User: My target is the UPF0102 protein KDC26_01270, from the Terrabacteria group: MSDTRSVGKQAEDRAANYLLGLGYTLVTRRFKSSRGEIDLIALDGETLVFVEVKYRARGHERAAEAVGWTKQQRFHQAVKEYLAKADHPPMPSRYDLITLDEKSIRHEQDAFRPE

My starting design is an antibody Fv: VH: DVQLQESGPSLVKPSQTLSLTCSVTGDSVRRFHWSWIRKFPGNRLEYMGFVYFSGDTNYNPSLKSRISITRDTSKNQYYLDLNSVTTEDTATYYCANDVRFYWGQGTLVTVSA VL: DIVLTQSPATLSVTPGNSVSLSCRASQSVSIELHWYQQKSHESPRLLIKYASHLESGIPSRFSGSGSGTDFTLSINSVETEDFGMYFCQQHYDNLKTFGGGTKLEIK

How does it sit?

Expert: All structures and outcomes here are computed, with no experimental measurements behind them. Numbering runs sequentially along each chain. Heavy-chain loops cover the target's strand residues Val27 and Leu43 and reach Tyr82 and Lys85 to Asp87. Light-chain loops meet its helix at Asn17 and Leu20 and the neighbouring strand at Leu26 and Arg29.

User: What happens with tyrosine in place of heavy-chain His33 and methionine in place of light-chain His91?

Expert: His33 grazes target Val27, and His91 has no lasting contact. The design comes out ahead in the prediction and becomes the running best. The new residues touch no more than the old, but light-chain Ser30 and His53 gain hydrogen bonds to target Asp13 and Asn17, while light-chain Ile31 leaves Asn17 and Leu20. Neither replacement can be credited alone.

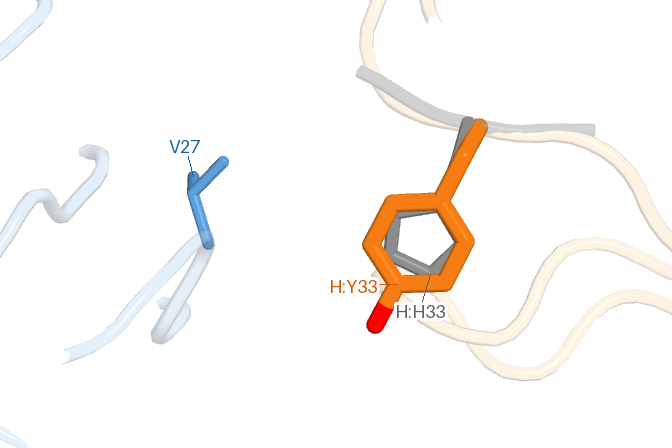
Tyrosine replacing heavy-chain His33 near target Val27, with the old side chain gray, the new orange and the target blue. These views use one predicted model apiece and draw its polar contacts as dashes; only those that persist from model to model count as bonds in the text.

User: And glutamate in place of heavy-chain Arg100?

Expert: The arginine forms a salt bridge with target Glu46. This design comes out behind, with no reliable modelled placement. Putting one acid opposite another probably turns attraction into repulsion.

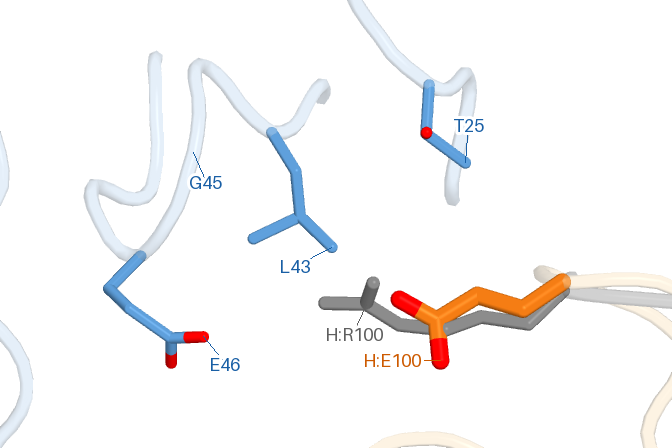
Glutamate replacing heavy-chain Arg100, with target Thr25, Leu43 and Glu46.

User: What about asparagine in place of heavy-chain Arg30, with methionine in place of light-chain Tyr50?

Expert: Arg30 lies against target Asp87 and His88, hydrogen-bonding to Asp87's backbone; Tyr50 covers target Leu20 and Leu26. The prediction puts the pair far behind. No dependable pose emerges, and either loss could be responsible.

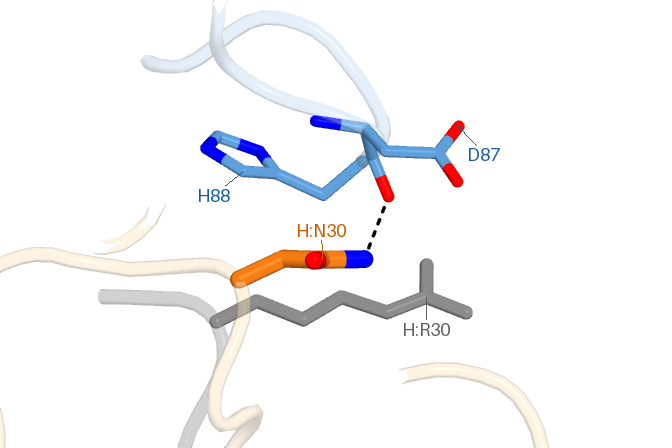
Asparagine replacing heavy-chain Arg30, with target Asp87 and His88.

User: Tyrosine in place of light-chain His53?

Expert: The histidine hydrogen-bonds to target Asn17 and rests on Leu20. Tyrosine comes out far behind, its placement uncertain. The larger ring may be unable to reproduce that bond so close to the helix.

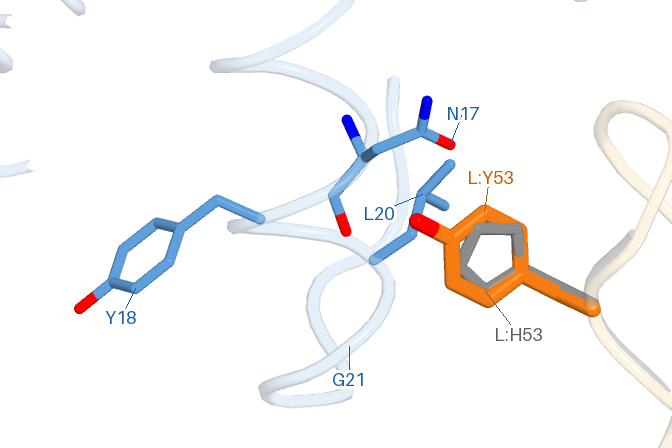
Tyrosine replacing light-chain His53, laid onto the earlier pose, with target Asn17, Leu20 and Gly21.

User: How does aspartate in place of heavy-chain Tyr52 fare?

Expert: Tyr52 only brushes target Thr28. The design comes out far ahead in the prediction and is the new running best. Asp52 makes no lasting contact, but heavy-chain Tyr33 now hydrogen-bonds to Thr28, and light-chain Ile31 and His53 settle against target Asp13 and Asn17. Removing the bulky ring may give Tyr33 room.

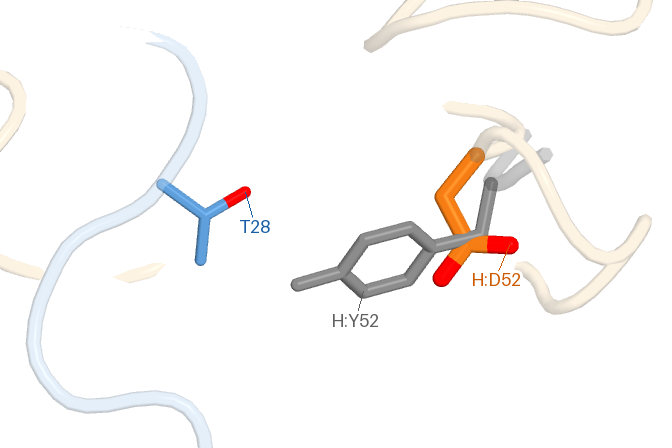
Aspartate replacing heavy-chain Tyr52, near target Thr28.

User: Then proline in place of heavy-chain Tyr33?

Expert: Tyr33 supplies that hydrogen bond to target Thr28. Proline falls behind the running best. It holds no contact, presumably because it lacks both the reach and the hydroxyl.

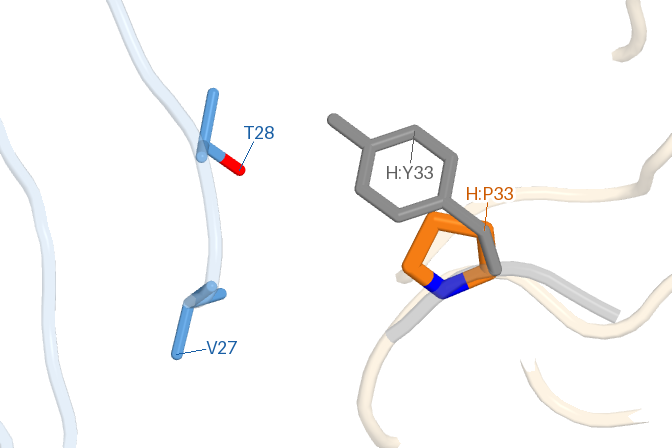
Proline replacing heavy-chain Tyr33, with target Val27 and Thr28.

User: And proline in place of light-chain Tyr92?

Expert: This tyrosine has no persistent contact here. The prediction is about level, so Tyr92 stays. Proline also stays clear of the target, suggesting little depends on this side chain.

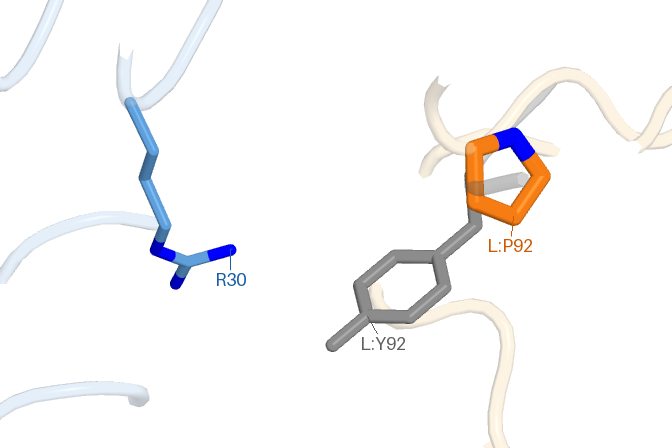
Proline replacing light-chain Tyr92, near target Arg30.

User: What of tyrosine in place of heavy-chain Arg30?

Expert: The arginine rests on target Asp87 and His88, with a salt bridge and a backbone hydrogen bond to Asp87. The two designs come out roughly even, and arginine is kept. Tyrosine lies against Asp87, His88 and Pro89, so broader packing may offset the lost polar bonds.

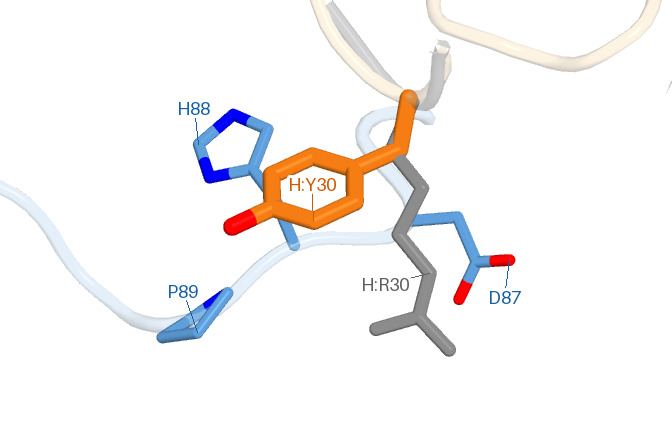
Tyrosine replacing heavy-chain Arg30, with target Asp87, His88 and Pro89.

User: Tyrosine in place of heavy-chain Phe32?

Expert: Phe32 sits on target Val27 and Leu43. The prediction hardly moves, and phenylalanine remains. Tyrosine covers the same hydrophobic patch, its hydroxyl apparently adding nothing.

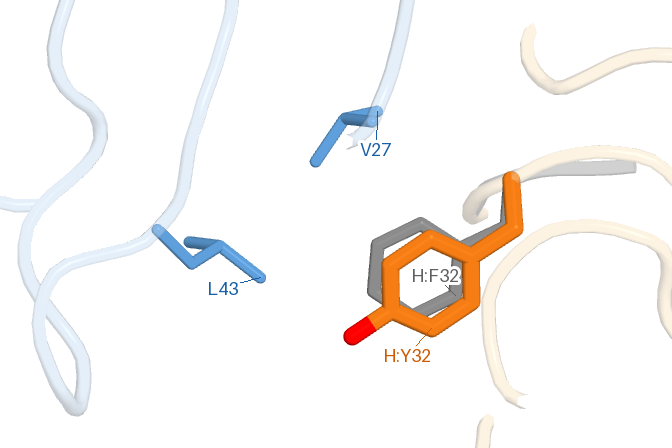
Tyrosine replacing heavy-chain Phe32, with target Val27 and Leu43.

User: How about isoleucine in place of light-chain His53?

Expert: Histidine touches target Asn17 and Leu20, hydrogen-bonding to the former. Isoleucine comes out behind. It keeps only Leu20, and the loss of Asn17 seems to outweigh gains elsewhere, including a salt bridge from heavy-chain Asp56 to target Lys85.

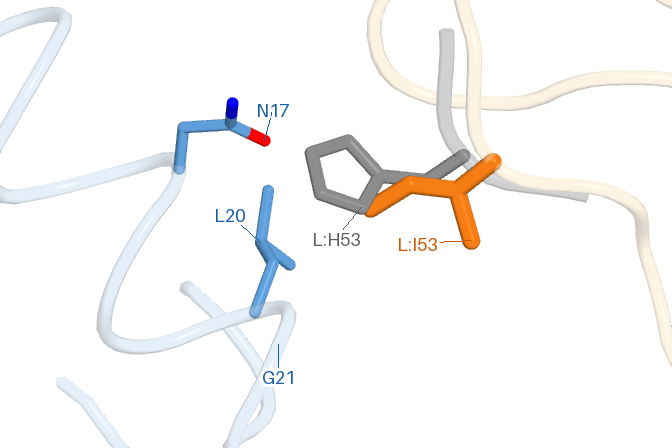
Isoleucine replacing light-chain His53, with target Asn17, Leu20 and Gly21.

User: Aspartate in place of light-chain Glu32?

Expert: The glutamate forms a salt bridge with target Arg29. In the prediction this design comes out ahead, becoming the running best. Aspartate pairs with both Arg29 and Arg30 of the target, so the shorter side chain probably positions the same charge better.

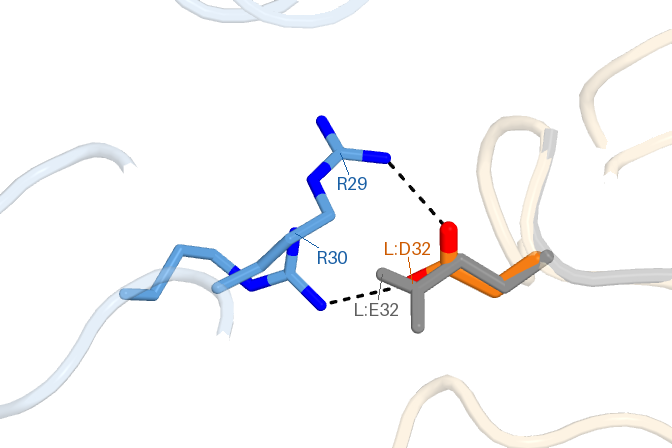
Aspartate replacing light-chain Glu32, with target Arg29 and Arg30.

User: What about alanine in place of heavy-chain Phe32 and asparagine in place of heavy-chain Asp56?

Expert: Phe32 covers target Val27 and Leu43, while Asp56 pairs with target Lys85. The combination lands far behind. Neither new residue holds a contact, and heavy-chain Phe53 loses its backbone hydrogen bond with target Asp87. Lost packing and lost charge could both contribute.

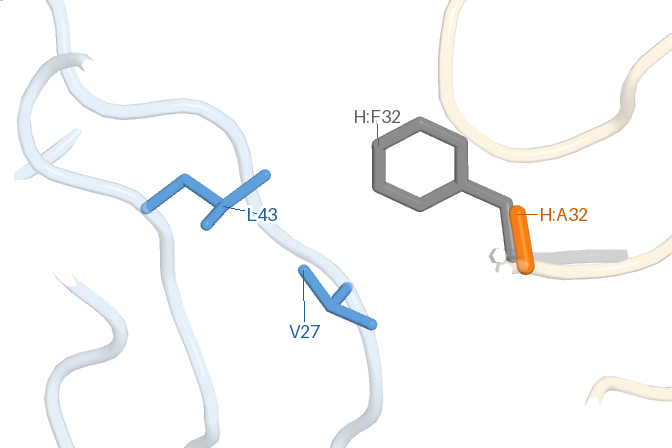
Alanine replacing heavy-chain Phe32, with target Val27 and Leu43.

User: And tyrosine in place of both heavy-chain Phe53 and light-chain Ser30?

Expert: Phe53 lies against target Tyr82, Lys85 and Ala86, with that backbone bond to Asp87. Ser30 hydrogen-bonds to target Asp13 and Arg29. This design comes out behind. Tyr53 preserves its predecessor's contacts, whereas Tyr30 trades the hydrogen bonds for packing against target Lys9 and Asp13. That trade is the likelier cause, though this pair cannot establish it.

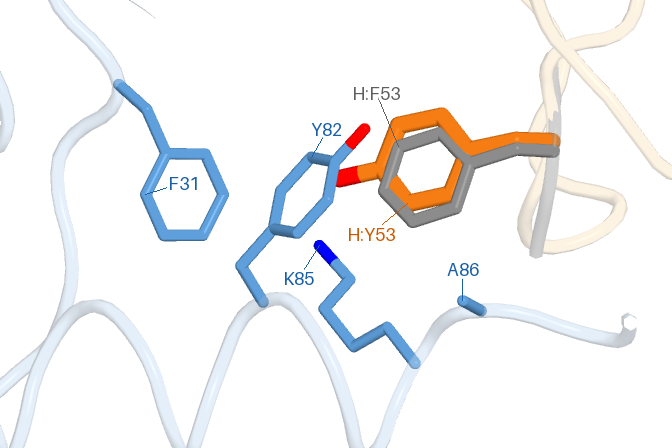
Tyrosine replacing heavy-chain Phe53, with target Tyr82, Lys85 and Ala86.

User: Phenylalanine in place of light-chain His53?

Expert: Histidine again starts out bonded to target Asn17 and touching Leu20. The prediction places phenylalanine behind. It contacts Asn17, Leu20 and Gly21 but makes no hydrogen bond. Together with tyrosine and isoleucine, this suggests the site prefers a compact polar ring.

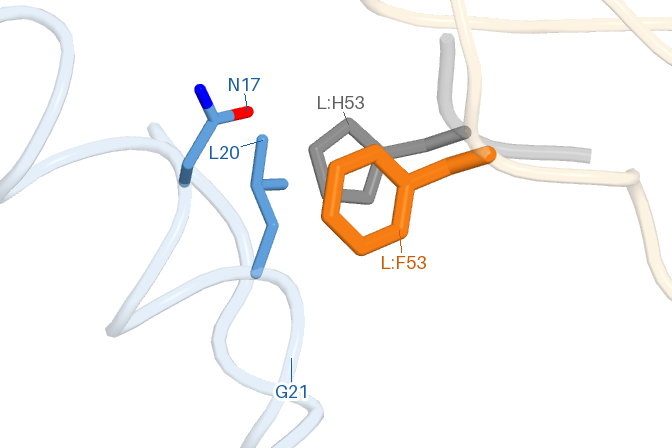
Phenylalanine replacing light-chain His53, with target Asn17, Leu20 and Gly21.

User: What does glutamate in place of light-chain Ile31 do?

Expert: Ile31 leans on target Asp13. Glutamate comes out far behind. It lies against target Asn17 instead, and despite some new contacts, target Asp13 loses its hydrogen bond to light-chain Ser30, while target Asp87 loses its bonds to heavy-chain Phe53 and Arg71. Repulsion from Asp13 may shift the whole antibody.

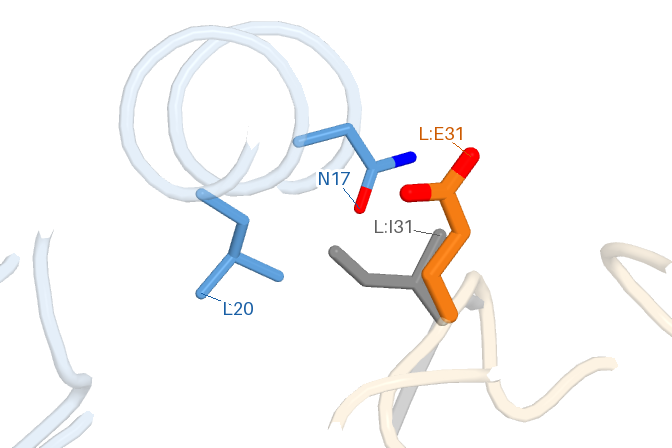
Glutamate replacing light-chain Ile31, the old binder laid onto the new pose, with target Asn17 and Leu20.

User: Tyrosine in place of heavy-chain Phe53, by itself?

Expert: Phe53 has the same contacts with target Tyr82, Lys85, Ala86 and Asp87. The result is about even, so phenylalanine stays. Tyrosine keeps the packing, though not the backbone bond. This points to the light-chain Ser30 replacement as the cost in the earlier pair.

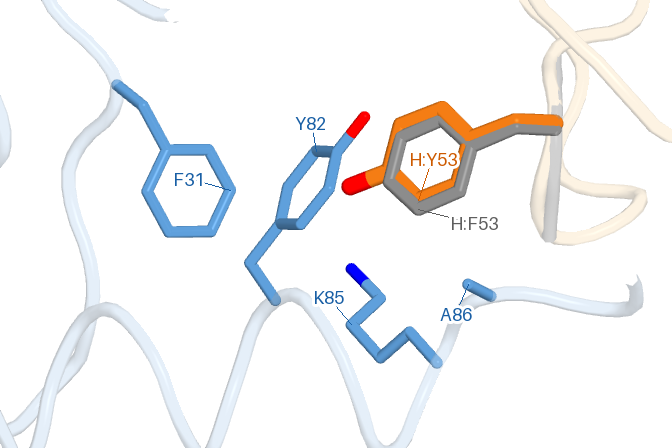
Tyrosine alone replacing heavy-chain Phe53, with target Tyr82, Lys85 and Ala86.

User: Asparagine in place of heavy-chain Ser54?

Expert: The serine touches target Lys85. Asparagine comes out behind in the prediction. It still touches Lys85, but target Asp87 loses its backbone bond to heavy-chain Phe53 and its salt bridge to heavy-chain Arg71. The extra bulk may nudge the loop out of position.

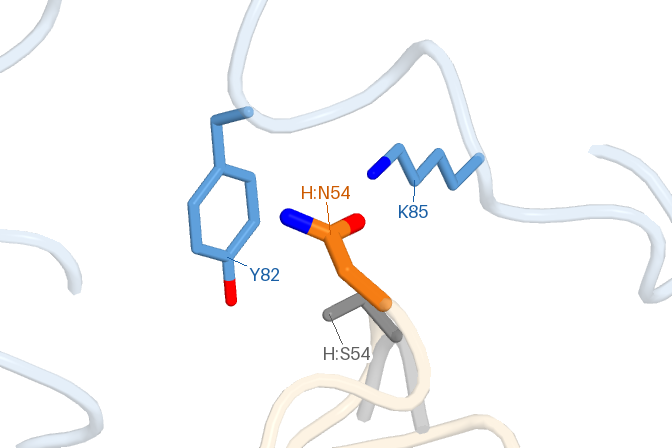
Asparagine replacing heavy-chain Ser54, with target Tyr82 and Lys85.

User: And arginine in place of light-chain Tyr50?

Expert: The ring covers target Leu20 and Leu26. Arginine falls far behind, without a trustworthy pose. A flexible, charged side chain probably suits these leucines poorly, especially near target Arg29. The earlier pair containing methionine here also fell far behind, consistent with a preference for the ring.

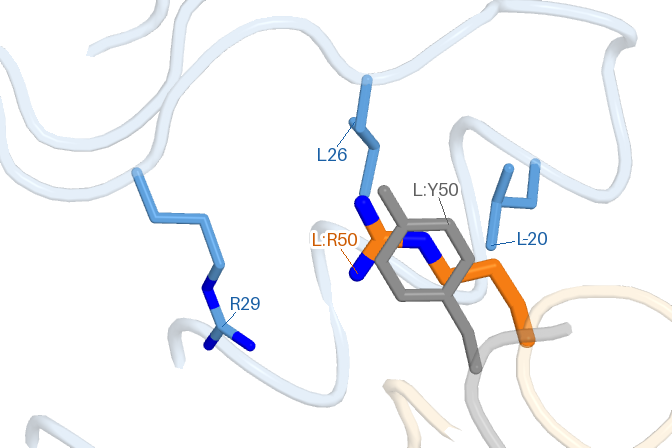
Arginine replacing light-chain Tyr50, with target Leu20, Leu26 and Arg29.

User: Which design is best overall?

Expert: The one carrying heavy-chain Tyr33 and Asp52 with light-chain Asp32 and Met91. It comes out far ahead of the start in the prediction, with a confidently modelled interface.

Its sequence is: VH: DVQLQESGPSLVKPSQTLSLTCSVTGDSVRRFYWSWIRKFPGNRLEYMGFVDFSGDTNYNPSLKSRISITRDTSKNQYYLDLNSVTTEDTATYYCANDVRFYWGQGTLVTVSA VL: DIVLTQSPATLSVTPGNSVSLSCRASQSVSIDLHWYQQKSHESPRLLIKYASHLESGIPSRFSGSGSGTDFTLSINSVETEDFGMYFCQQMYDNLKTFGGGTKLEIK

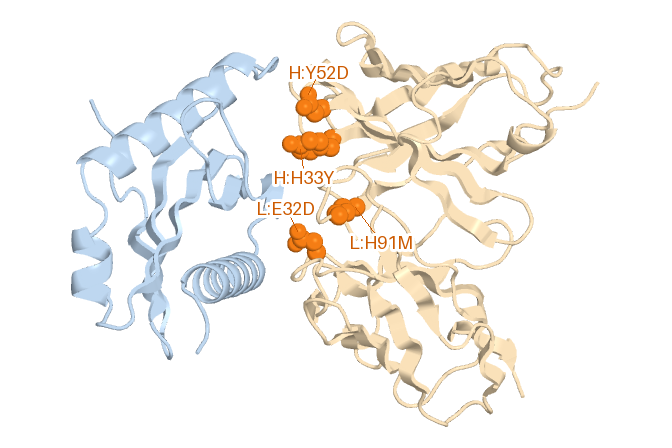
The whole final complex, target pale blue and binder pale orange, with side chains that differ from the start as orange spheres.

User: So what does this target want from a binder?

Expert: The predictions favor aromatic rings on its hydrophobic patches: phenylalanine or tyrosine at heavy-chain 32 over target Val27 and Leu43, either at heavy-chain 53 against target Tyr82, Lys85 and Ala86, and tyrosine at light-chain 50 over target Leu20 and Leu26.

Around these, they favor well-placed polar groups. Light-chain Asp32 meets target Arg29 and Arg30, light-chain His53 bonds to Asn17, light-chain Ser30 to Asp13 and Arg29, and heavy-chain Tyr33 to Thr28. Heavy-chain Asp56 and Arg71 pair with target Lys85 and Asp87, though neither was varied alone. Heavy-chain 52 does better with aspartate than tyrosine, while heavy-chain 30 and light-chain 92 show some tolerance.

The predictions argue against acids at light-chain 31 and heavy-chain 100, near target Asp13 and Glu46, against arginine over the target's leucines, and against extra bulk at heavy-chain 54. They also disfavor trading the hydrogen bonds of light-chain Ser30 or His53 for packing alone.